The surface this antibody Fv covers on arthropod tubulin-specific chaperone A is helical, with lysines, arginines and glutamates set among exposed aromatic rings.

Target: MADPRVRQIFIKSGVVKRYAKEKISYEKEAEKEKQRLEKFRRENRDEHDIKKQEEVIQENLMMIPDCQRKLRAAYDELNDMLKNEKDLEEKDEYIKAKDVLKEAEPELA

Starting Fv: VH: EVQLQQSGPELVKPGASVKVSCKASGYTFTDYDMYWVKQNHGESLEWIAYIFIDFDYAFYNQKFQGKATVTLDKSSSTAFMHLNSLTSEDSAVYYCARDSPFSDFWGQGTLVTVSA VL: QAVVTQESALTTSPGETVTLTCRSSTGAVTDDNYANWVQEKPDHLFSGLIGVTGRRFPGVPARFSGSLTGDKAVLTITGAQTEDEAIYFCALRYGLEWVFGGGTKLTVL

Computed backbone of the complex, before any changes:
Amino acid sequence: MADPRVRQIFIKSGVVKRYAKEKISYEKEAEKEKQRLEKFRRENRDEHDIKKQEEVIQENLMMIPDCQRKLRAAYDELNDMLKNEKDLEEKDEYIKAKDVLKEAEPELA
Amino acid sequence: EVQLQQSGPELVKPGASVKVSCKASGYTFTDYDMYWVKQNHGESLEWIAYIFIDFDYAFYNQKFQGKATVTLDKSSSTAFMHLNSLTSEDSAVYYCARDSPFSDFWGQGTLVTVSA
Amino acid sequence: QAVVTQESALTTSPGETVTLTCRSSTGAVTDDNYANWVQEKPDHLFSGLIGVTGRRFPGVPARFSGSLTGDKAVLTITGAQTEDEAIYFCALRYGLEWVFGGGTKLTVL
Repeated sequence: MADPRVRQIFIKSGVVKRYAKEKISYEKEAEKEKQRLEKFRRENRDEHDIKKQEEVIQENLMMIPDCQRKLRAAYDELNDMLKNEKDLEEKDEYIKAKDVLKEAEPELA
Repeated sequence: EVQLQQSGPELVKPGASVKVSCKASGYTFTDYDMYWVKQNHGESLEWIAYIFIDFDYAFYNQKFQGKATVTLDKSSSTAFMHLNSLTSEDSAVYYCARDSPFSDFWGQGTLVTVSA
Repeated sequence: QAVVTQESALTTSPGETVTLTCRSSTGAVTDDNYANWVQEKPDHLFSGLIGVTGRRFPGVPARFSGSLTGDKAVLTITGAQTEDEAIYFCALRYGLEWVFGGGTKLTVL
């Protein structure tokens, strides 16, 4: 049977990776929709269309702080687990978890 | 246009294996994750696996450990789900779905029938 | 193992407001469960409606809305139409795992 700690490291690393990707996705979508808003303004689109586009942008931007809070919590939990389970440092899951932390770190800001 | 195109129906005997494909188009395959779902005859849904596409790594529902294995071909934007040691309880429709907070696209389903 | 519970069937009429519920055996449903709502129409035609509790997917009619109410995730159809007759699944996320409810068959008469 696999060591239960190895499975937990894998699960927690997946959660960190998921939140980081979600934050990046909201940021990309918000940027894409800002570019679409600029296009609408250049085209002199109706005020209703402009307002609707602004609402879409705001909806995406509001999701970023929530993802960031979840990411920070998941990051700290995984980081603490890796410090406490250093006897597992040769396991593939442990190595991948360290890579996940490194990849996710820029998204904490 | 985002599409997940699954392989066609399979009719197989107990003990056989099948490989269900799911080809993605209309988006960058590695930007999103994927999950697989089984729809039983009674129309209930069970999650099978979650796959980090860019990481090429899958996390399985414990009920499907040893039964299902997901593999990827990133160059063709295709995921494959392998089901082994099939029994009549594995007869179901199987779906791949893209995991995204903005949109949730499902494949059309692949019917697997295990007939003694 | 978490169990997600939905009404097995509901009946409504065109123009009525109907509410579908989604309950978790582990406690109150929160935004961390990423409540998703999926519609199944005849011949296994699945369409995503709502993700992240209340985020309507592109192309989904405005009459569909999602929220958290009390301990439950809720899908509300405001002004139901005959085309809304379908089976509605909720799915709740626990870490990396999705757990589906049994589905609610909505009849519109």

All structures and binding changes here are computed, with none measured. Numbering is sequential along each chain. Antibody residues are labelled heavy or light, and all others belong to the target.

## Heavy 57 and 58

The first mutant changes heavy Tyr57 to Met and heavy Ala58 to Val in CDR-H2. The tyrosine rests against Phe10 and Lys96, while the alanine grazes Phe10.

It is predicted to far outperform the start and becomes the current lead. Methionine keeps both contacts and adds Ser13 and Val100, while valine still only grazes Phe10. A flexible side chain may fit better here, though neither mutation is tested alone.

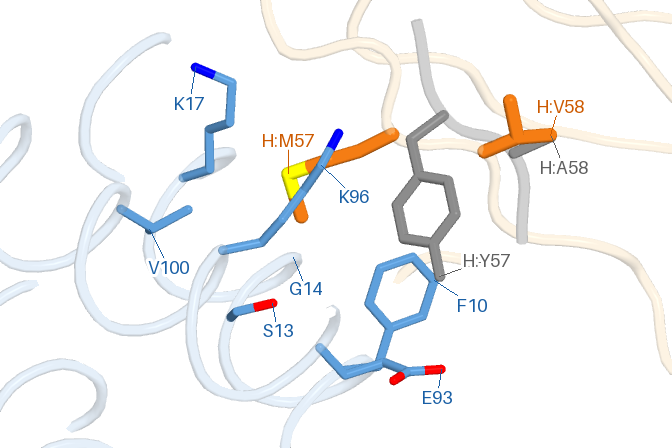
Heavy Tyr57 to Met and heavy Ala58 to Val near Phe10, Ser13, Lys96 and Val100, with old side chains gray, new ones orange and target residues blue. Throughout, dashed lines are the polar contacts of just the one model drawn; a bond that most other predictions lack is treated as absent in the text.

## Heavy 102 and light 96

Heavy Phe102 to Pro replaces a CDR-H3 ring lying against Ser25, Tyr26 and Glu29. Light Leu96 to Ala shortens a CDR-L3 residue touching Gly14, Val15 and Arg18.

Predicted binding is much weaker than the current lead's. Neither replacement keeps a steady contact, probably because both are too short.

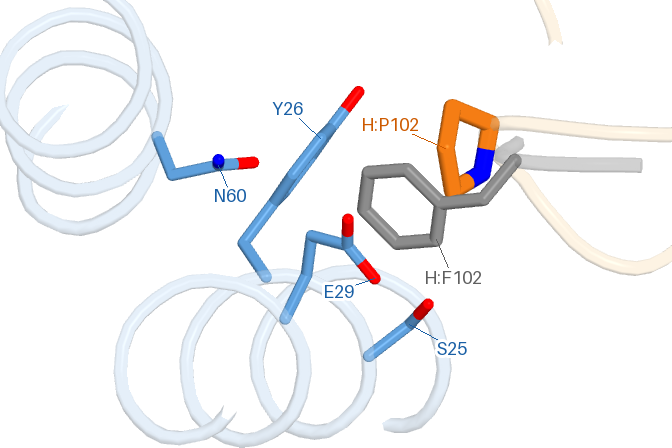
Heavy Phe102 to Pro beside Ser25, Tyr26 and Glu29.

## Heavy 54 and light 55

Heavy Asp54 to Gln alters a CDR-H2 residue salt-bridged to Lys17 and Lys21. Light Arg55 to His, in CDR-L2, alters Asn60's hydrogen-bond partner.

The pair is expected to make a far poorer binder. Glutamine hydrogen-bonds to Glu103, and histidine only brushes Tyr26, Asn60 and Met63. The new bond apparently cannot repay those lost.

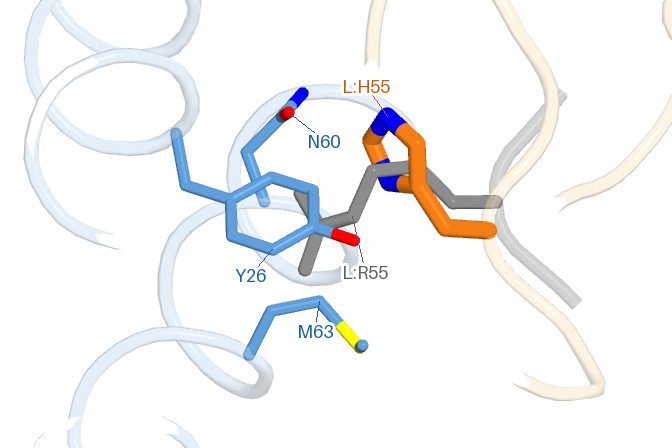
Light Arg55 to His near Tyr26, Asn60 and Met63, with the old binder overlaid on the new pose.

## Heavy 50 and 54

Heavy Tyr50 to Leu joins heavy Asp54 to Leu in CDR-H2. The tyrosine hydrogen-bonds to Arg18, and the aspartate pairs with Lys17 and Lys21.

In the model, this mutant falls far short of the current lead. The leucines merely skim Arg18 and Glu103, respectively, suggesting that this charged patch needs polar partners.

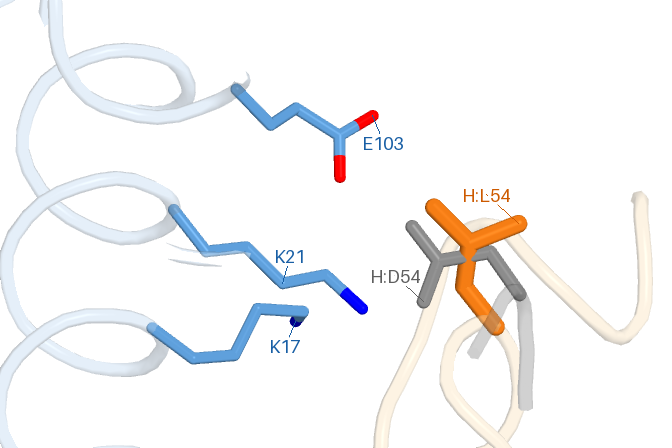
Heavy Asp54 to Leu among Lys17, Lys21 and Glu103.

## Heavy 52 and light 55

Heavy Phe52 to Leu swaps a CDR-H2 ring spanning Gly14, Lys17, Arg18 and Lys21. Light Arg55 to Lys changes Asn60's partner.

Computed binding is much weaker. Leucine covers only Gly14 and Lys17, and lysine loses the hydrogen bond. Shape seems to matter even when hydrophobicity and charge are preserved.

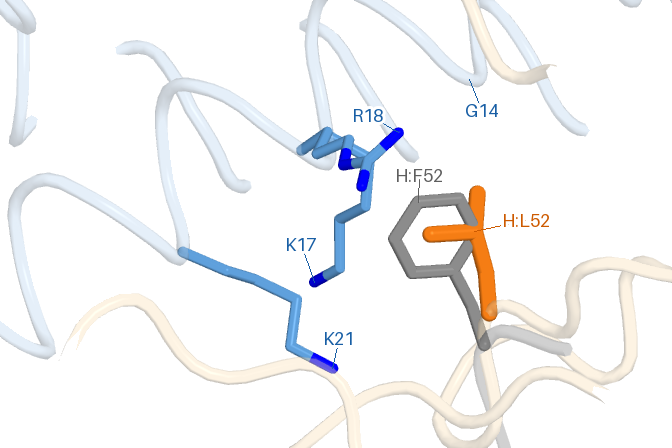
Heavy Phe52 to Leu facing Gly14, Lys17, Arg18 and Lys21.

## Heavy 57 and light 32

Heavy Met57 to Leu comes with light Asp32 to Asn in CDR-L1. The methionine touches Phe10, Ser13, Lys96 and Val100, and the aspartate salt-bridges Lys70.

The prediction is a far poorer binder. Leucine retains only Phe10, and asparagine hydrogen-bonds to Lys70. Shorter reach and lost charge could both contribute.

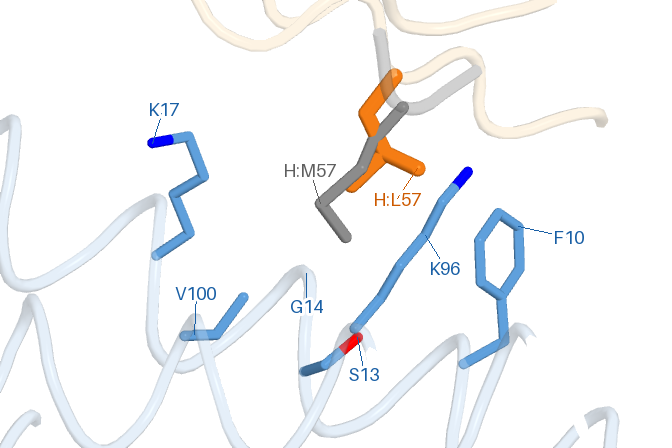
Heavy Met57 to Leu near Phe10, Ser13, Lys96 and Val100.

## Heavy 33 and 102

Heavy Asp33 to Trp replaces Lys21's salt-bridge partner in CDR-H1. Heavy Phe102 to Arg replaces the ring on Ser25, Tyr26 and Glu29.

This mutant is predicted to underperform the current lead. Tryptophan lies against Arg18, Lys21 and Glu22, while arginine keeps only Glu29. The added packing probably cannot offset the missing salt bridge and ring.

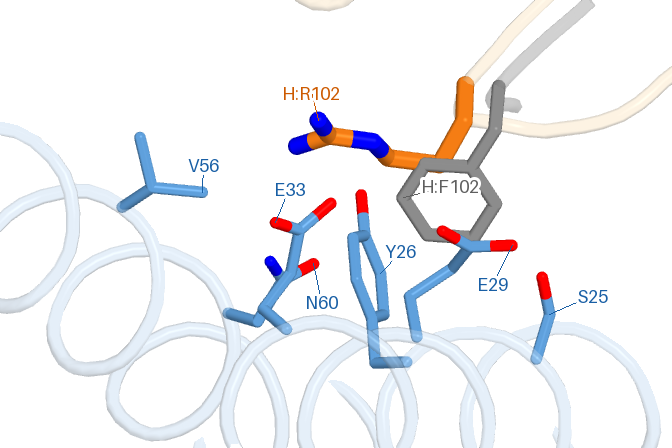
Heavy Phe102 to Arg beside Ser25, Tyr26 and Glu29.

## Heavy 52 and 102

Heavy Phe52 to Tyr adds a hydroxyl to the ring over Gly14, Lys17, Arg18 and Lys21. Heavy Phe102 to Met changes the one by Tyr26.

Modelled binding is much weaker. Tyrosine hydrogen-bonds to Gly14's backbone but leaves Arg18 and Lys21, and methionine finds no lasting contact. Both sites may prefer the fit of phenylalanine.

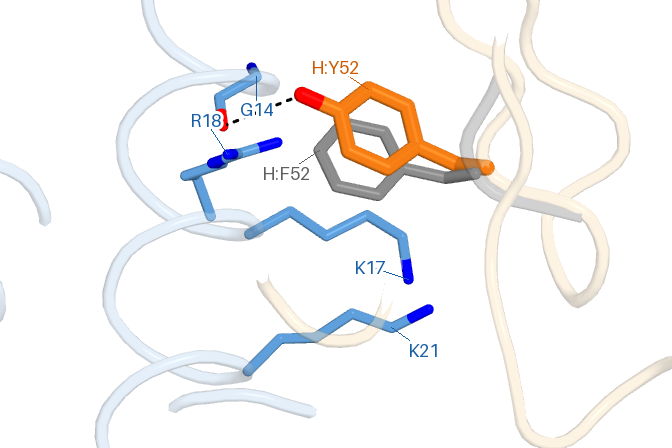
Heavy Phe52 to Tyr facing Gly14, Lys17, Arg18 and Lys21.

## Heavy 99 and light 34

Heavy Asp99 to Lys reverses a CDR-H3 charge paired with Arg18. Light Tyr34 to Arg changes a CDR-L1 residue hydrogen-bonded to Glu22.

Predicted binding is about unchanged, and the current lead stays. Lysine makes no stable contact, while arginine salt-bridges Glu22, so loss and gain may cancel.

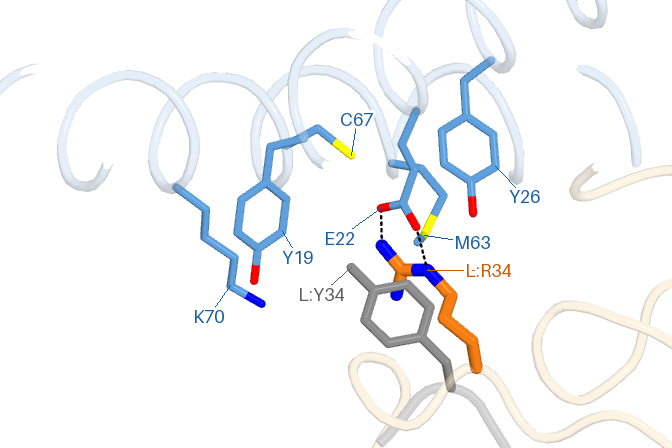
Light Tyr34 to Arg near Tyr19, Glu22 and Tyr26.

## Heavy 101 and light 95

Heavy Pro101 to Trp enlarges a CDR-H3 residue that just brushes Ser25 and Tyr26. Light Gly95 to Glu adds charge at a CDR-L3 position without a regular partner.

The mutant is predicted to outperform the current lead and replaces it. Tryptophan settles against Arg18, Glu22 and Ser25, and glutamate pairs with Lys12. Together these plausibly outweigh light Arg93's lost salt bridge to Glu22.

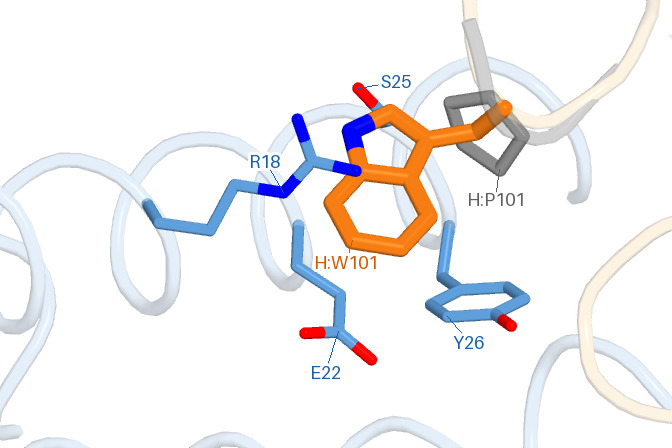
Heavy Pro101 to Trp beside Arg18, Glu22, Ser25 and Tyr26.

## Heavy 52 and light 32

Heavy Phe52 to Leu again replaces the ring reaching from Gly14 to Lys21, now with light Asp32 to Arg at the Lys70 salt bridge.

Expected binding is weaker. Leucine again misses Arg18 and Lys21, while arginine touches Lys70 without complementing its charge. Either could explain the decline.

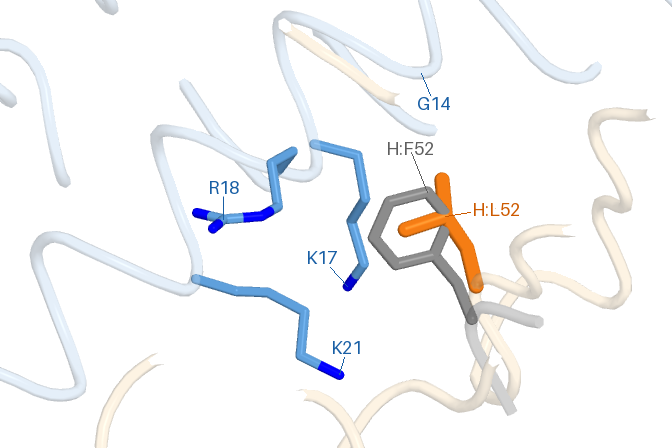
Heavy Phe52 to Leu alongside Gly14, Lys17, Arg18 and Lys21.

## Heavy 50 and 52

Heavy Tyr50 to Glu and heavy Phe52 to Val exchange two aromatics that meet Arg18, by hydrogen bonding and packing respectively.

The model makes this a far poorer binder. Glutamate finds no steady partner, and valine holds only Lys17. An opposite charge presumably helps little if it cannot reach Arg18.

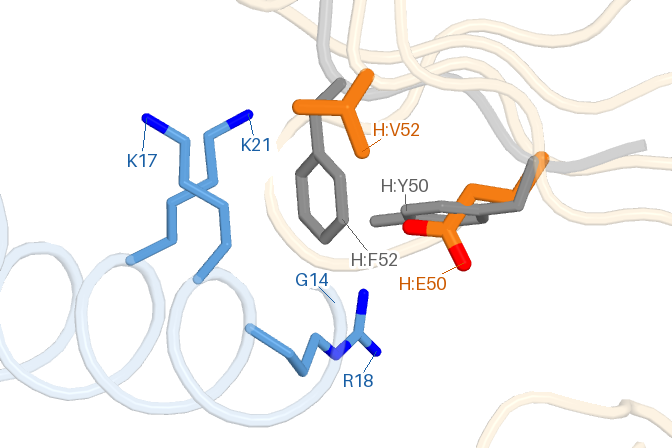
Heavy Tyr50 to Glu and heavy Phe52 to Val near Gly14, Lys17, Arg18 and Lys21.

## Light 29 and 93

Light Val29 to Ile changes a CDR-L1 residue with no consistent target contact. Light Arg93 to Trp, in CDR-L3, replaces a positive side chain pressed against Arg18.

This mutant is predicted to beat the current lead and takes over. Tryptophan packs against Arg18, while isoleucine stays off the target. Relief of charge repulsion is a likely reason, though the mutations are not separated. The salt bridges from heavy Asp54 to Lys21 and light Glu95 to Lys12 disappear.

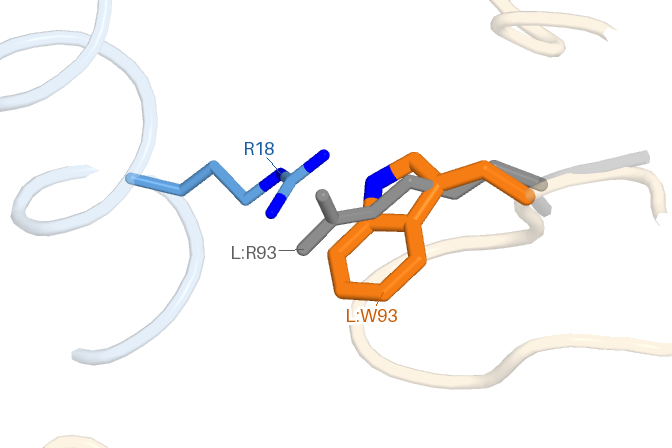
Light Arg93 to Trp beside Arg18.

## Heavy 57 and light 93

Heavy Met57 to Leu alters the residue now touching Phe10, Ser13 and Val100. Light Trp93 to Arg puts the original side chain back against Arg18.

Predicted binding is much weaker. Leucine again keeps only Phe10, and like charges meet again at Arg18. These costs apparently exceed the value of regaining both salt bridges.

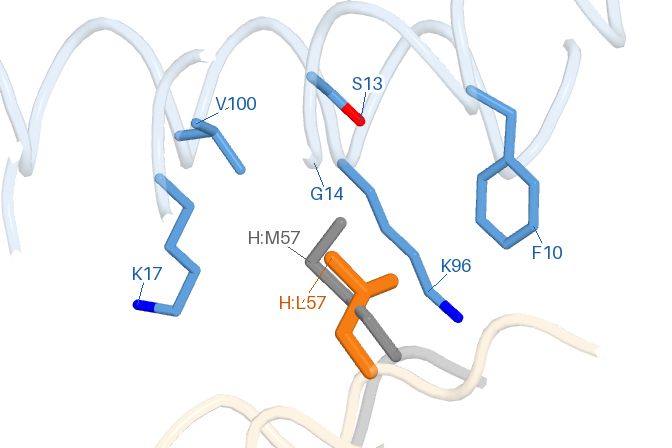
Heavy Met57 to Leu among Phe10, Ser13 and Val100.

## Heavy 101 and light 32

Heavy Trp101 to Arg replaces the ring now covering Arg18, Lys21, Glu22 and Ser25. Light Asp32 to Trp replaces Lys70's acidic partner.

A poorer binder is predicted. Yet arginine salt-bridges Glu22 and hydrogen-bonds to Ser25, and tryptophan spreads over Tyr19, Met63, Asp66, Cys67 and Lys70. The contacts do not readily explain this, though losing the Lys70 salt bridge may matter.

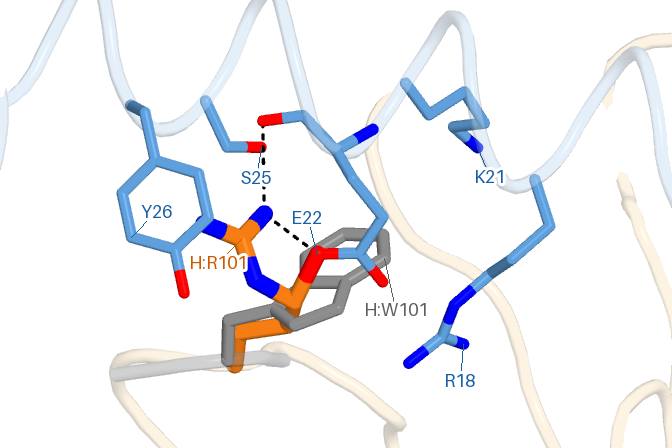
Heavy Trp101 to Arg near Arg18, Lys21, Glu22, Ser25 and Tyr26.

## The resulting design

The best design carries heavy Tyr57 to Met, heavy Ala58 to Val, heavy Pro101 to Trp, light Val29 to Ile, light Arg93 to Trp and light Gly95 to Glu. It is predicted to bind far better than the start, through a confidently modelled interface.

Final Fv: VH: EVQLQQSGPELVKPGASVKVSCKASGYTFTDYDMYWVKQNHGESLEWIAYIFIDFDMVFYNQKFQGKATVTLDKSSSTAFMHLNSLTSEDSAVYYCARDSWFSDFWGQGTLVTVSA VL: QAVVTQESALTTSPGETVTLTCRSSTGAITDDNYANWVQEKPDHLFSGLIGVTGRRFPGVPARFSGSLTGDKAVLTITGAQTEDEAIYFCALWYELEWVFGGGTKLTVL

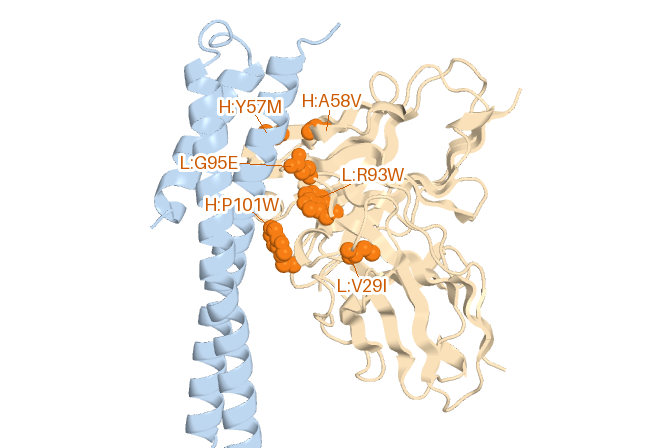
The final complex, with the target pale blue, the binder pale orange and side chains that differ from the start as orange spheres.

## What this target wants

Because mutations come in pairs, preferences at single positions are inferences. The predictions favor broad aromatic faces along the helix from Gly14 to Glu29: phenylalanine at heavy 52 and heavy 102, and tryptophan at heavy 101 and light 93. At heavy 57 they favor flexible methionine, reaching from Phe10 to Val100.

Around that packing, they favor acids at heavy 33, heavy 54 and light 32, facing Lys21, Lys17 and Lys70, plus hydrogen bonds from heavy Tyr50 to Arg18 and light Arg55 to Asn60. They argue against shrinking the packing residues, trading those acids for bulk, or pressing a positive charge against Arg18.